Fitting a nanobody to the helices of SdhE

How do you cover a greasy patch of protein that has charges scattered around it? That is the problem posed by this site on SdhE, a bacterial FAD assembly factor. Its helices present leucine, isoleucine and phenylalanine alongside lysine, arginine and acidic residues. Burying hydrocarbon is generally favorable, while taking water away from a charge is costly unless a partner replaces it.

The target sequence is MNTQINKTKWKCRRGLRELDLLFRKFSGDHLETLSKEDFDMFNSILDLEDQPLYDFIFKGTSLGNQTQEDFILQHIKKFLKQ

The starting binder, a nanobody of 118 residues, is QVQLQESGGGLVQAGGSLRLSCAASGTTSNILLMGWYRQAPGKERELVAGILGEVITIYADSVKSRFTISRDNAKNTVYLQMNSLKPEDTAVYYCAAINIDDLTRRYWGQGTQVTVSS

Predicted structure:
């Protein structure tokens, strides 16, 4: 049973529409194939509140965590390259 | 539906500069990403630069530090400033946009030719 994956999918549902759409897309494309390290990183990002995430992604305001920011940007770059 | 119109391509000597522009029209309020791709003869289209939202920029390694993407949100226009141009930058440059409401679809401009002579 993929209880951790189901919990992570629940955390992808966000109050801000833009985040909900982005995290649903990422989850659907990648979640079940992430390495343990990347899965844990993604979960740490999902534990952030909606407003800081929105402000980083759309307005460029730092999250205060370079590793989380790099993870987000690397996956957006992958998406653009597909 | 989004329509994209590129401008600013042309012929330039190696070491020179060009500035590309891409104006978006139509249903532009939900554009998540805009960017530039390029395609040289016999090669696949490749990402050059992208801008996420208003500020965050992403570059291909081959153009980093030489090219700068920027966005004027009031005009729904993105720019690509290309400095220190090299013959290998010769390609058709395409503007692209991705709407948050359908992340599976990319809107493309018609392309503008950039030719860098030695």
């Amino acid at each position: 049973m993929n209880t951790q994956i189901n919990k992570t999918k629940w955390k992808c549902r966000r109050g801000l529409r833009e985040l909900d759409l982005l995290f649903r897309k990422f989850s659907g494309d990648h979640l079940e194939t992430l390495s343990k390290e990347d899965f844990d990183m993604f979960n740490s990002i999902l534990d952030l509140e909606d407003q800081p995430l929105y402000d980083f992604i759309f307005k460029g305001t730092s999250l205060g965590n370079q590793t989380q920011e790099d993870f987000i940007l690397q996956h957006i770059k992958k998406f653009l390259k597909q | 539906q989004v329509q994209l119109q590129e401008s600013g391509g042309g012929l330039v000597q190696a070491g020179g500069s060009l500035r590309l522009s891409c104006a978006a029209s139509g249903t532009t309020s939900n554009i998540l990403l805009m960017g530039w791709y390029r395609q040289a003869p016999g090669k696949e289209r490749e990402l050059v630069a992208g801008i996420l939202g208003e500020v965050i920029t992403i570059y291909a390694d081959s153009v980093k530090s030489r090219f700068t993407i920027s966005r004027d949100n009031a005009k729904n226009t993105v720019y690509l400033q290309m400095n220190s141009l090299k013959p290998e930058d010769t390609a058709v440059y395409y503007c692209a946009a991705i709407n948050i409401d359908d992340l599976t679809r990319r809107y493309w401009g018609q392309g503008t030719q950039v030719t860098v002579s030695s």

Every structure and outcome here is a computed prediction, not an experimental measurement. Numbering runs sequentially along each chain and follows no antibody scheme. Each mutant is made from and compared with the parent sequence, meaning the best design so far. CDR1, CDR2 and CDR3 are the nanobody's variable loops.

1. What is the predicted verdict on L33H+I56V? Strongly detrimental, so the parent sequence stays. In CDR1, binder Leu33 rests against target Phe79 and Leu80, while histidine keeps only Leu80. In CDR2, binder Ile56 reaches target Phe56, Ile57, Gly60 and Leu73, while the shorter valine keeps only Leu73. Thinner hydrophobic packing is a plausible cause, though either swap could be responsible.

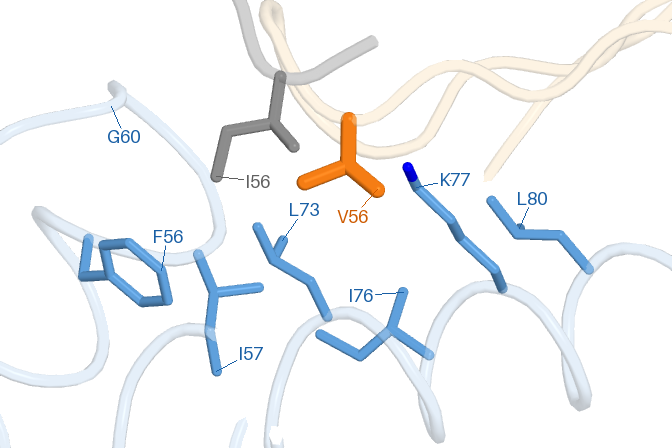
The I56V swap, with the old side chain gray, the new one orange, and target residues including Phe56, Ile57, Gly60 and Leu73 blue. In every panel, a dashed line is a polar contact in that particular model; only those that persist from model to model count as bonds in the text.

2. Is L52G+Y59N+I98V likely to strengthen binding? No, it is predicted to weaken it greatly. In the parent sequence, binder Leu52 touches target Ile57 and Ile76, binder Ile98 touches target Phe79, and the backbone of binder Tyr59 hydrogen-bonds to target Lys77. The mutant cannot be placed reliably on SdhE. Removing hydrocarbon from both CDR2 and CDR3 may leave too little to seat it.

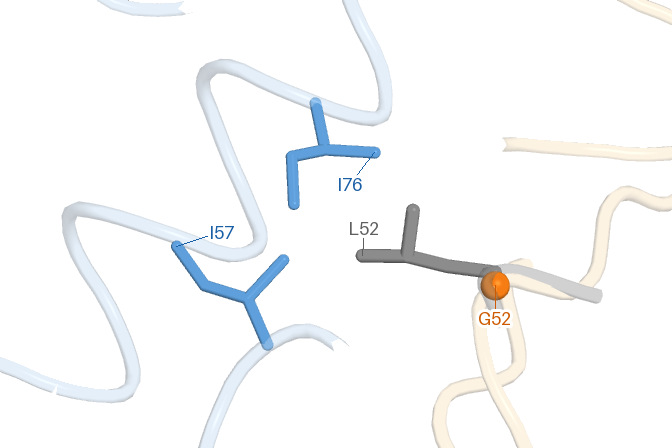
The L52G swap beside target Ile57 and Ile76.

3. True or false: I56N+R106L is predicted to bind less tightly than the parent sequence? False; modelled binding is roughly equal, and the swaps are not kept. Binder Asn56 trades much of isoleucine's packing for hydrogen bonds to the backbone of target Phe56 and Ile57. In CDR3, binder Leu106 gives up arginine's hydrogen bonds to the backbone of target Phe79 and Leu80 and leans on target Gln82. The gains and losses may cancel.

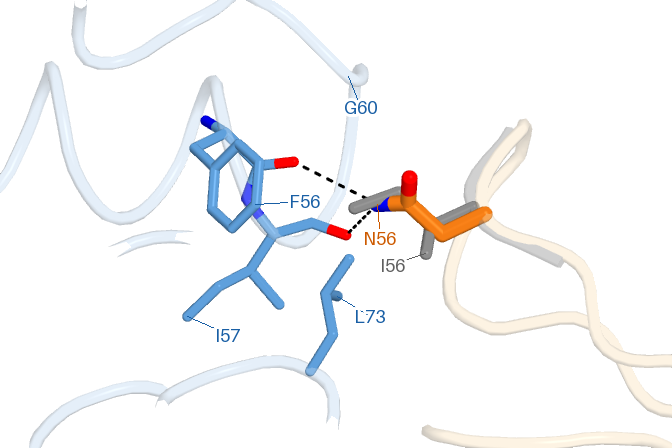
The I56N swap among target Phe56, Ile57, Gly60 and Leu73.

4. Does L52P+G53L+Y59I give better predicted affinity than the parent sequence? No, far poorer, and no dependable bound structure emerges. Proline replaces the binder leucine that covers target Ile57 and Ile76, while binder Gly53, which only grazes target Phe58, acquires a bulky side chain. Adding proline and removing glycine both restrict the backbone, so CDR2 may no longer adopt the shape it needs.

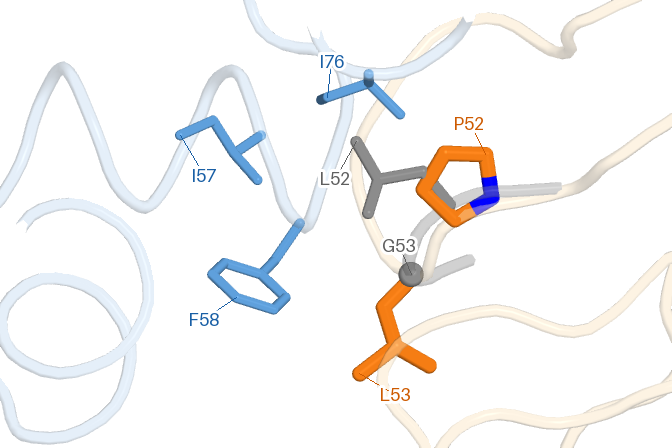
The L52P and G53L swaps overlaid near target Ile57, Phe58 and Ile76.

5. Which is expected to bind more strongly, L52I+Y59F or the parent sequence? Neither; they look equivalent, and the parent sequence stays. Binder Ile52 holds on to target Ile76 but lets go of Ile57. Target Lys77 loses both its hydrogen bond to the backbone at binder position 59 and its salt bridge to binder Asp61. Those polar links seem dispensable, perhaps because water can replace them.

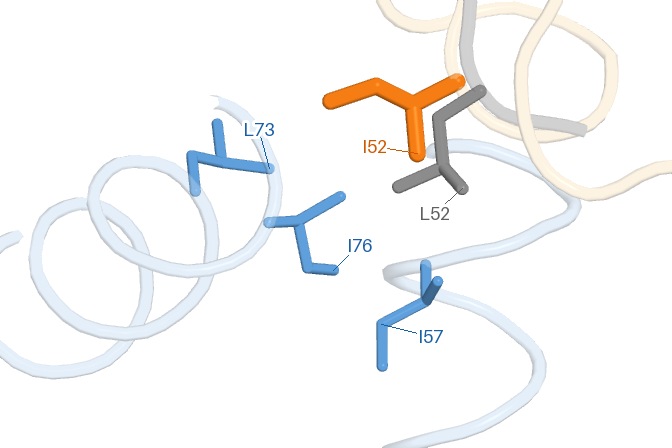
The L52I swap with target Ile57, Leu73 and Ile76.

6. Would L33P+V55L+Y59G hold the target more firmly in the model? No, much less firmly. Binder Leu33 normally lies against target Phe79 and Leu80, binder Val55 against target Lys59, and the backbone of binder Tyr59 bonds to target Lys77. The mutant's placement is too uncertain to read new contacts. Proline may distort CDR1, and glycine may loosen the end of CDR2.

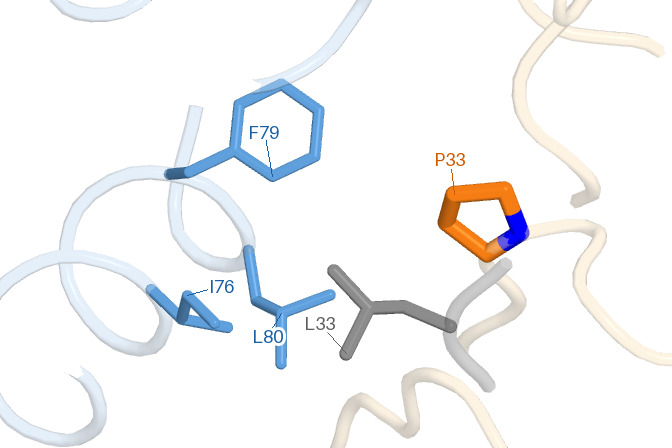
The L33P swap near target Ile76, Phe79 and Leu80.

7. What verdict does the model give L32F+I58L+T104D? Beneficial, and this becomes the parent sequence. Binder Leu32 touches only target Phe58, whereas phenylalanine spans target Leu22, Phe58 and Ile76. Binder Leu58 stays on target Lys77 and exchanges Ile76 for Leu80. Binder Asp104 forms a salt bridge with target Lys25, which threonine hardly reached, although it sits near the like charge of target Asp29. Binder Asn30 also gains a hydrogen bond to target Arg17. Broader packing and charge pairing could both contribute.

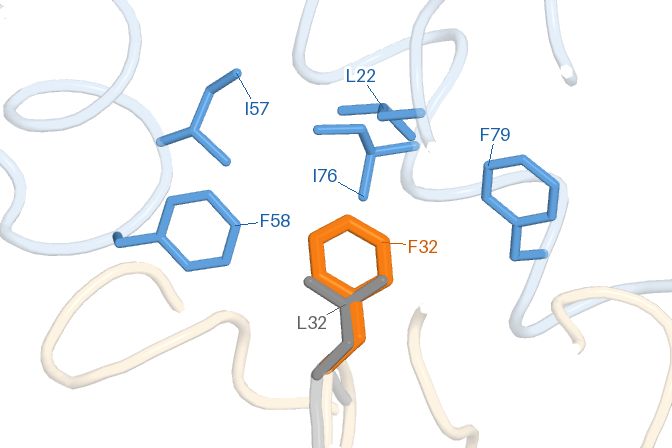
The L32F swap among target Leu22, Phe58, Ile76 and Phe79.

8. Is V55H+R106E likely to tighten binding? No, predicted binding is far weaker, with no trustworthy pose. Binder Val55 only brushes target Lys59, but binder Arg106 donates hydrogen bonds to the backbone of target Phe79 and Leu80. Glutamate cannot do that, and its negative charge may be unwelcome beside the carbonyl oxygens at a helix end. The histidine could share the blame.

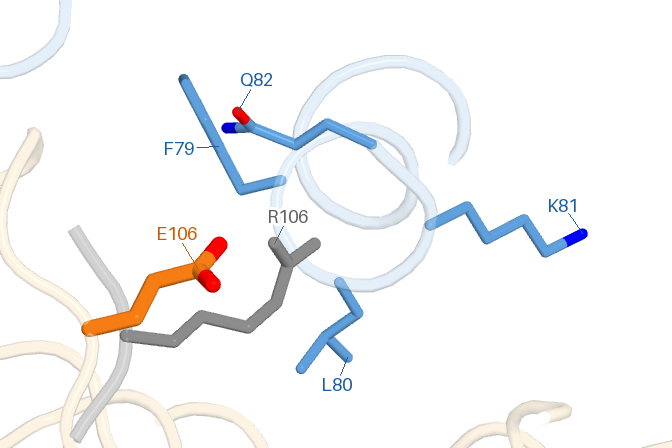
The R106E swap overlaid near target Phe79, Leu80, Lys81 and Gln82.

9. True or false: the model has L103F+R106H binding less tightly than the parent sequence? True. In CDR3, binder Phe103 keeps leucine's contacts with target Leu22, Lys25 and Phe79 and adds Leu21. Binder His106 retains the hydrogen bond to the backbone of target Phe79 but loses the one to Leu80. These modest changes do not clearly explain the setback, and they show that extra packing is no guarantee of progress.

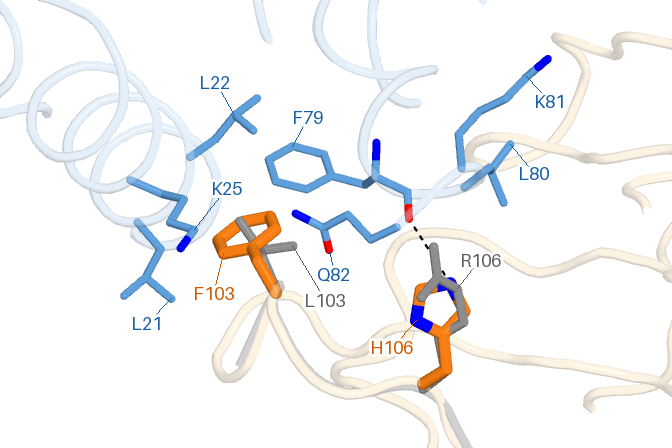
The L103F and R106H swaps with target Leu21, Leu22, Lys25, Phe79 and Gln82.

10. Does F32I+I98D improve on the computed affinity of the parent sequence? No, it is much poorer, and the model finds no convincing way to dock it. The ring of binder Phe32, which covers target Leu22, Phe58 and Ile76, is gone. Aspartate also puts a charge where binder Ile98 meets target Phe79 and Leu80. Burying a carboxylate against those oily side chains would probably be expensive.

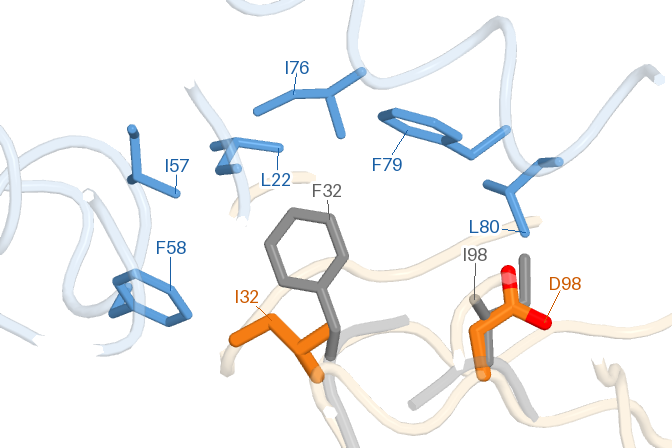
The F32I and I98D swaps overlaid near target Leu22, Phe58, Ile76, Phe79 and Leu80.

11. How does I56F+L103D rank against the parent sequence? The parent sequence is predicted to bind far more strongly. Phenylalanine at binder position 56 keeps target Ile57 and Leu73 and picks up Ile76, but loses target Phe56 and Gly60. Binder Asp103 makes no lasting contact where leucine met target Leu22, Lys25 and Phe79. Vacating that largely hydrophobic patch is a likely cost, though it is not tested alone.

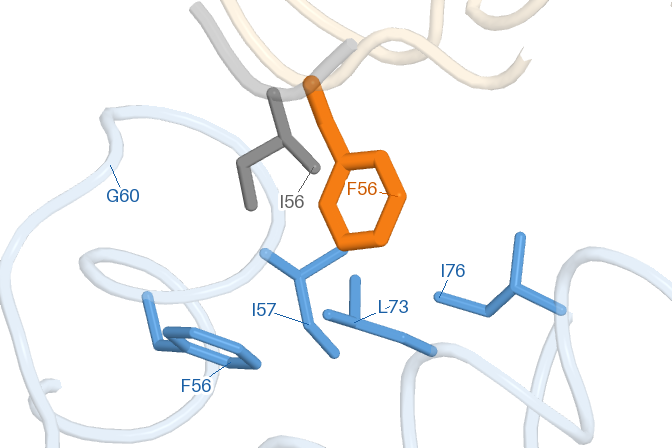
The I56F swap among target Phe56, Ile57, Gly60, Leu73 and Ile76.

12. Might V55R+R105N leave the target more firmly bound in the model? Yes, more firmly, and both swaps join the parent sequence. Binder Arg55 only skims target Lys59 and Gly60, much as valine skimmed Lys59, and binder position 105 has no persistent target contact before or after. Neighboring binder Glu54 gains packing against target Lys59, but otherwise the contacts offer little explanation.

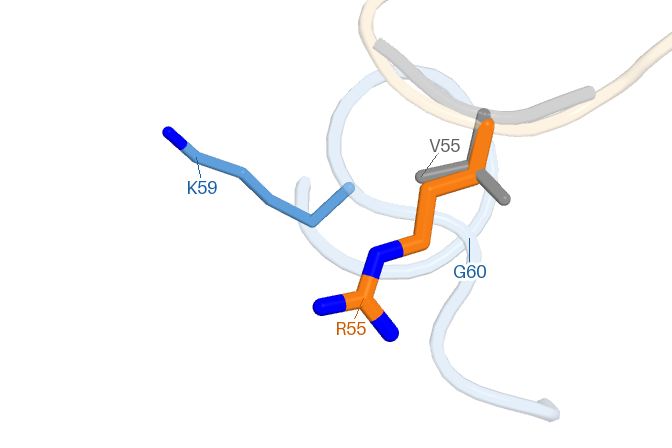
The V55R swap beside target Lys59 and Gly60.

13. And the computed verdict on I98L+L103F? Detrimental. Binder Leu98 keeps target Phe79 but loses Leu80, while binder Phe103 again adds target Leu21. Elsewhere, binder Asn30 loses its hydrogen bond to target Arg17 and binder Leu33 comes off target Ile76, although the polar links to target Lys77 return. Both swaps preserve hydrophobic character, so the trouble may be shape, with small shifts spreading across the interface.

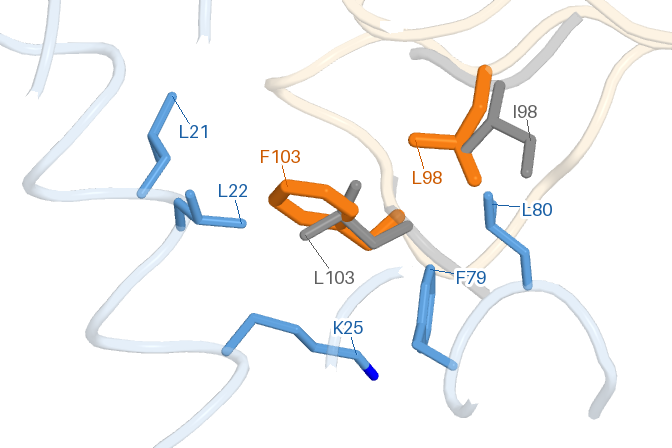
The I98L and L103F swaps with target Leu21, Leu22, Lys25, Phe79 and Leu80.

14. Should we expect L52K+E54I+L58Y to strengthen binding? No, the prediction is weaker binding, in a different pose. Binder position 52 leaves target Ile57 and Ile76, and its lysine bonds to the backbone of target Trp10 and Arg13, close to the like charge of Arg14. Binder Ile54 loses glutamate's salt bridge to target Lys59 and the backbone hydrogen bond to target Phe58. Binder Tyr58 lands on target Leu16 instead of Lys77 and Leu80. The altered CDR2 apparently no longer matches its original patch.

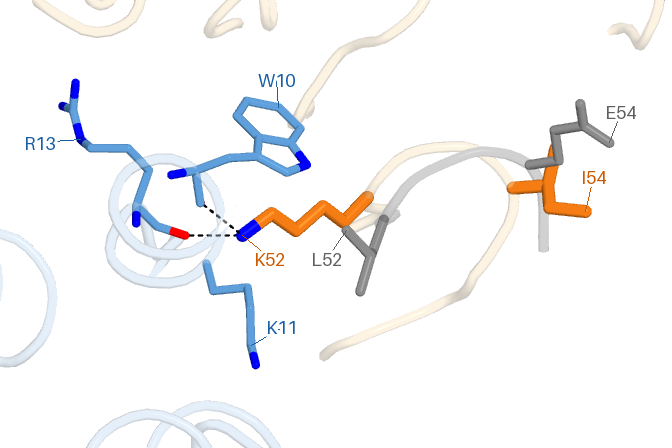
The L52K and E54I swaps overlaid near target Trp10, Lys11 and Arg13.

15. True or false: N30Q+F32V+L103W has looser predicted binding than the parent sequence? True. Binder Gln30 scarcely meets target Arg17, to which asparagine was hydrogen-bonded. Binder Val32 retains target Phe58 but falls short of Leu22 and Ile76. Binder Trp103, for all its bulk, touches the same target residues as leucine. Reduced CDR1 contact is a reasonable explanation, though tryptophan may also fit awkwardly.

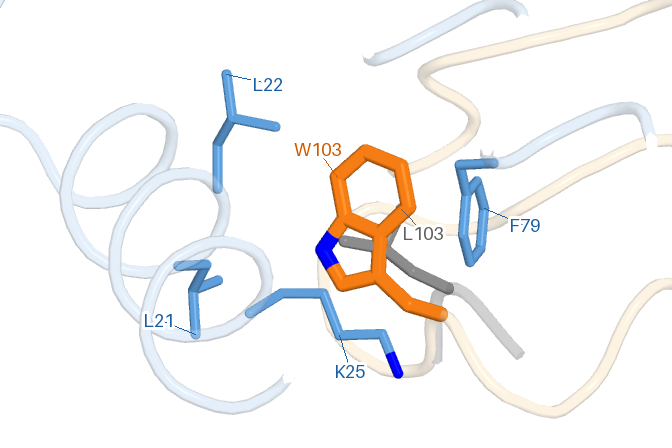
The L103W swap among target Leu21, Leu22, Lys25 and Phe79.

16. Does N99L+R106T have better modelled affinity than the parent sequence? Yes, and both swaps are carried forward. Binder Thr106 hydrogen-bonds to target Gln82 in place of arginine's bonds to the backbone of target Phe79 and Leu80. The backbone of binder Leu103 also bonds to target Gln82, and binder Phe32 reaches target Phe79. A small polar residue may let the target's tail settle against CDR3. Binder position 99 has no stable target contact either way, but could help by shaping the loop.

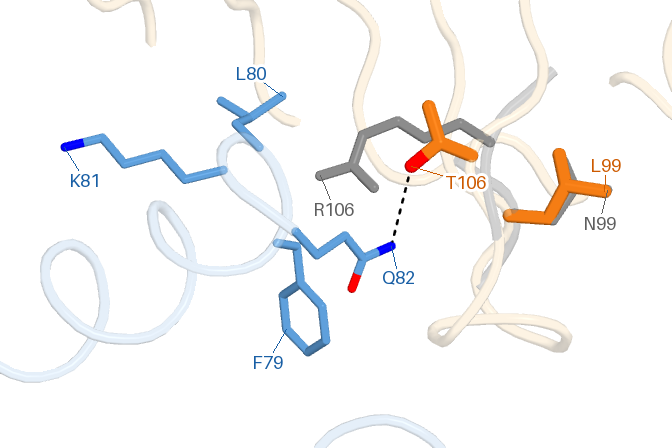
The R106T and N99L swaps with target Phe79, Leu80, Lys81 and Gln82.

17. Which does the model favor, N30T+L52V+L103F or the parent sequence? The parent sequence, by a wide margin. Binder Thr30 hydrogen-bonds to target Glu18 instead of Arg17, and binder Val52 keeps target Ile76 but loses Ile57. Binder Phe103 packs much as leucine does but lacks its backbone hydrogen bond to target Gln82. Mutant 5 tolerates the same loss of target Ile57, so that alone is unlikely to explain the drop.

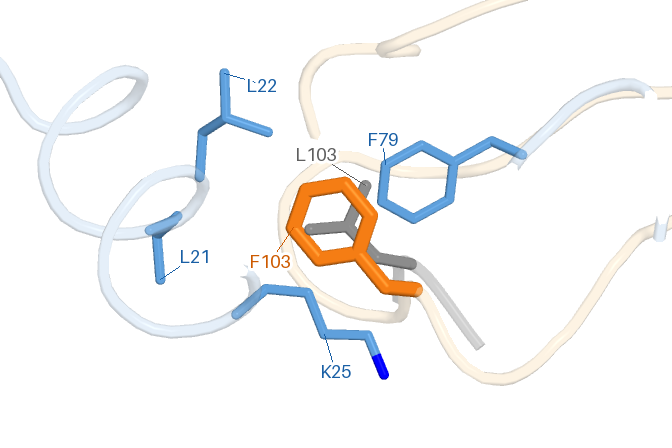
The L103F swap beside target Leu21, Leu22, Lys25 and Phe79.

The best design overall is mutant 16, which carries L32F+V55R+I58L+N99L+T104D+R105N+R106T. It is predicted to bind far better than the starting nanobody, and its interface is modelled with confidence.

Its sequence is QVQLQESGGGLVQAGGSLRLSCAASGTTSNIFLMGWYRQAPGKERELVAGILGERITLYADSVKSRFTISRDNAKNTVYLQMNSLKPEDTAVYYCAAILIDDLDNTYWGQGTQVTVSS

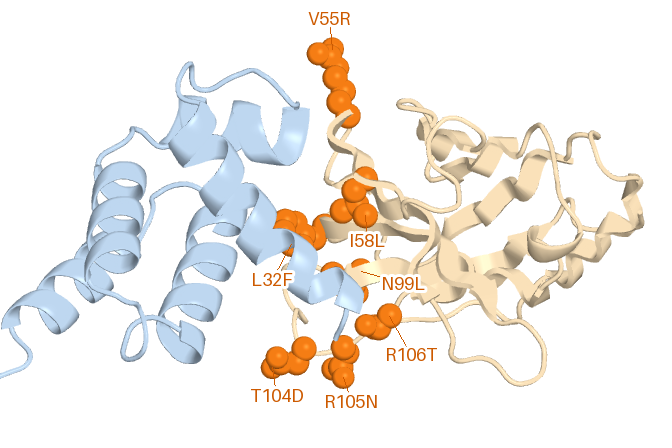
The whole final complex, with the target pale blue, the binder pale orange, and side chains that differ from the start as orange spheres.

So what does SdhE want from a binder? Every mutant combines swaps, so preferences at single positions are inferences. The predictions favor a hydrophobic center built from all three loops. In CDR1, an aromatic Phe32 spans target Leu22, Phe58, Ile76 and Phe79, while binder Leu33 covers target Ile76, Phe79 and Leu80. In CDR2, leucine or isoleucine at 52 meets target Ile76, and binder Leu58 lies on target Lys77 and Leu80. Binder Ile56 sits against target Leu73, though an asparagine that bonds to the nearby backbone appears tolerable. In CDR3, Ile98, Ile100 and Leu103 supply aliphatic packing around target Leu21, Leu22 and Phe79.

Around that center, the predictions favor matched polar partners: binder Asn30 and Asp101 with target Arg17, binder Glu54 with target Lys59, binder Asp104 with target Lys25, and binder Thr106 with target Gln82. They disfavor mutants that put charge at binder positions 52, 98 or 103, glutamate at 106, proline at 33 or 52, or smaller side chains at 32 or 52. Every mutant with an aromatic ring at 103 also falls behind, so the favored pattern is a ring at 32 and a leucine at 103.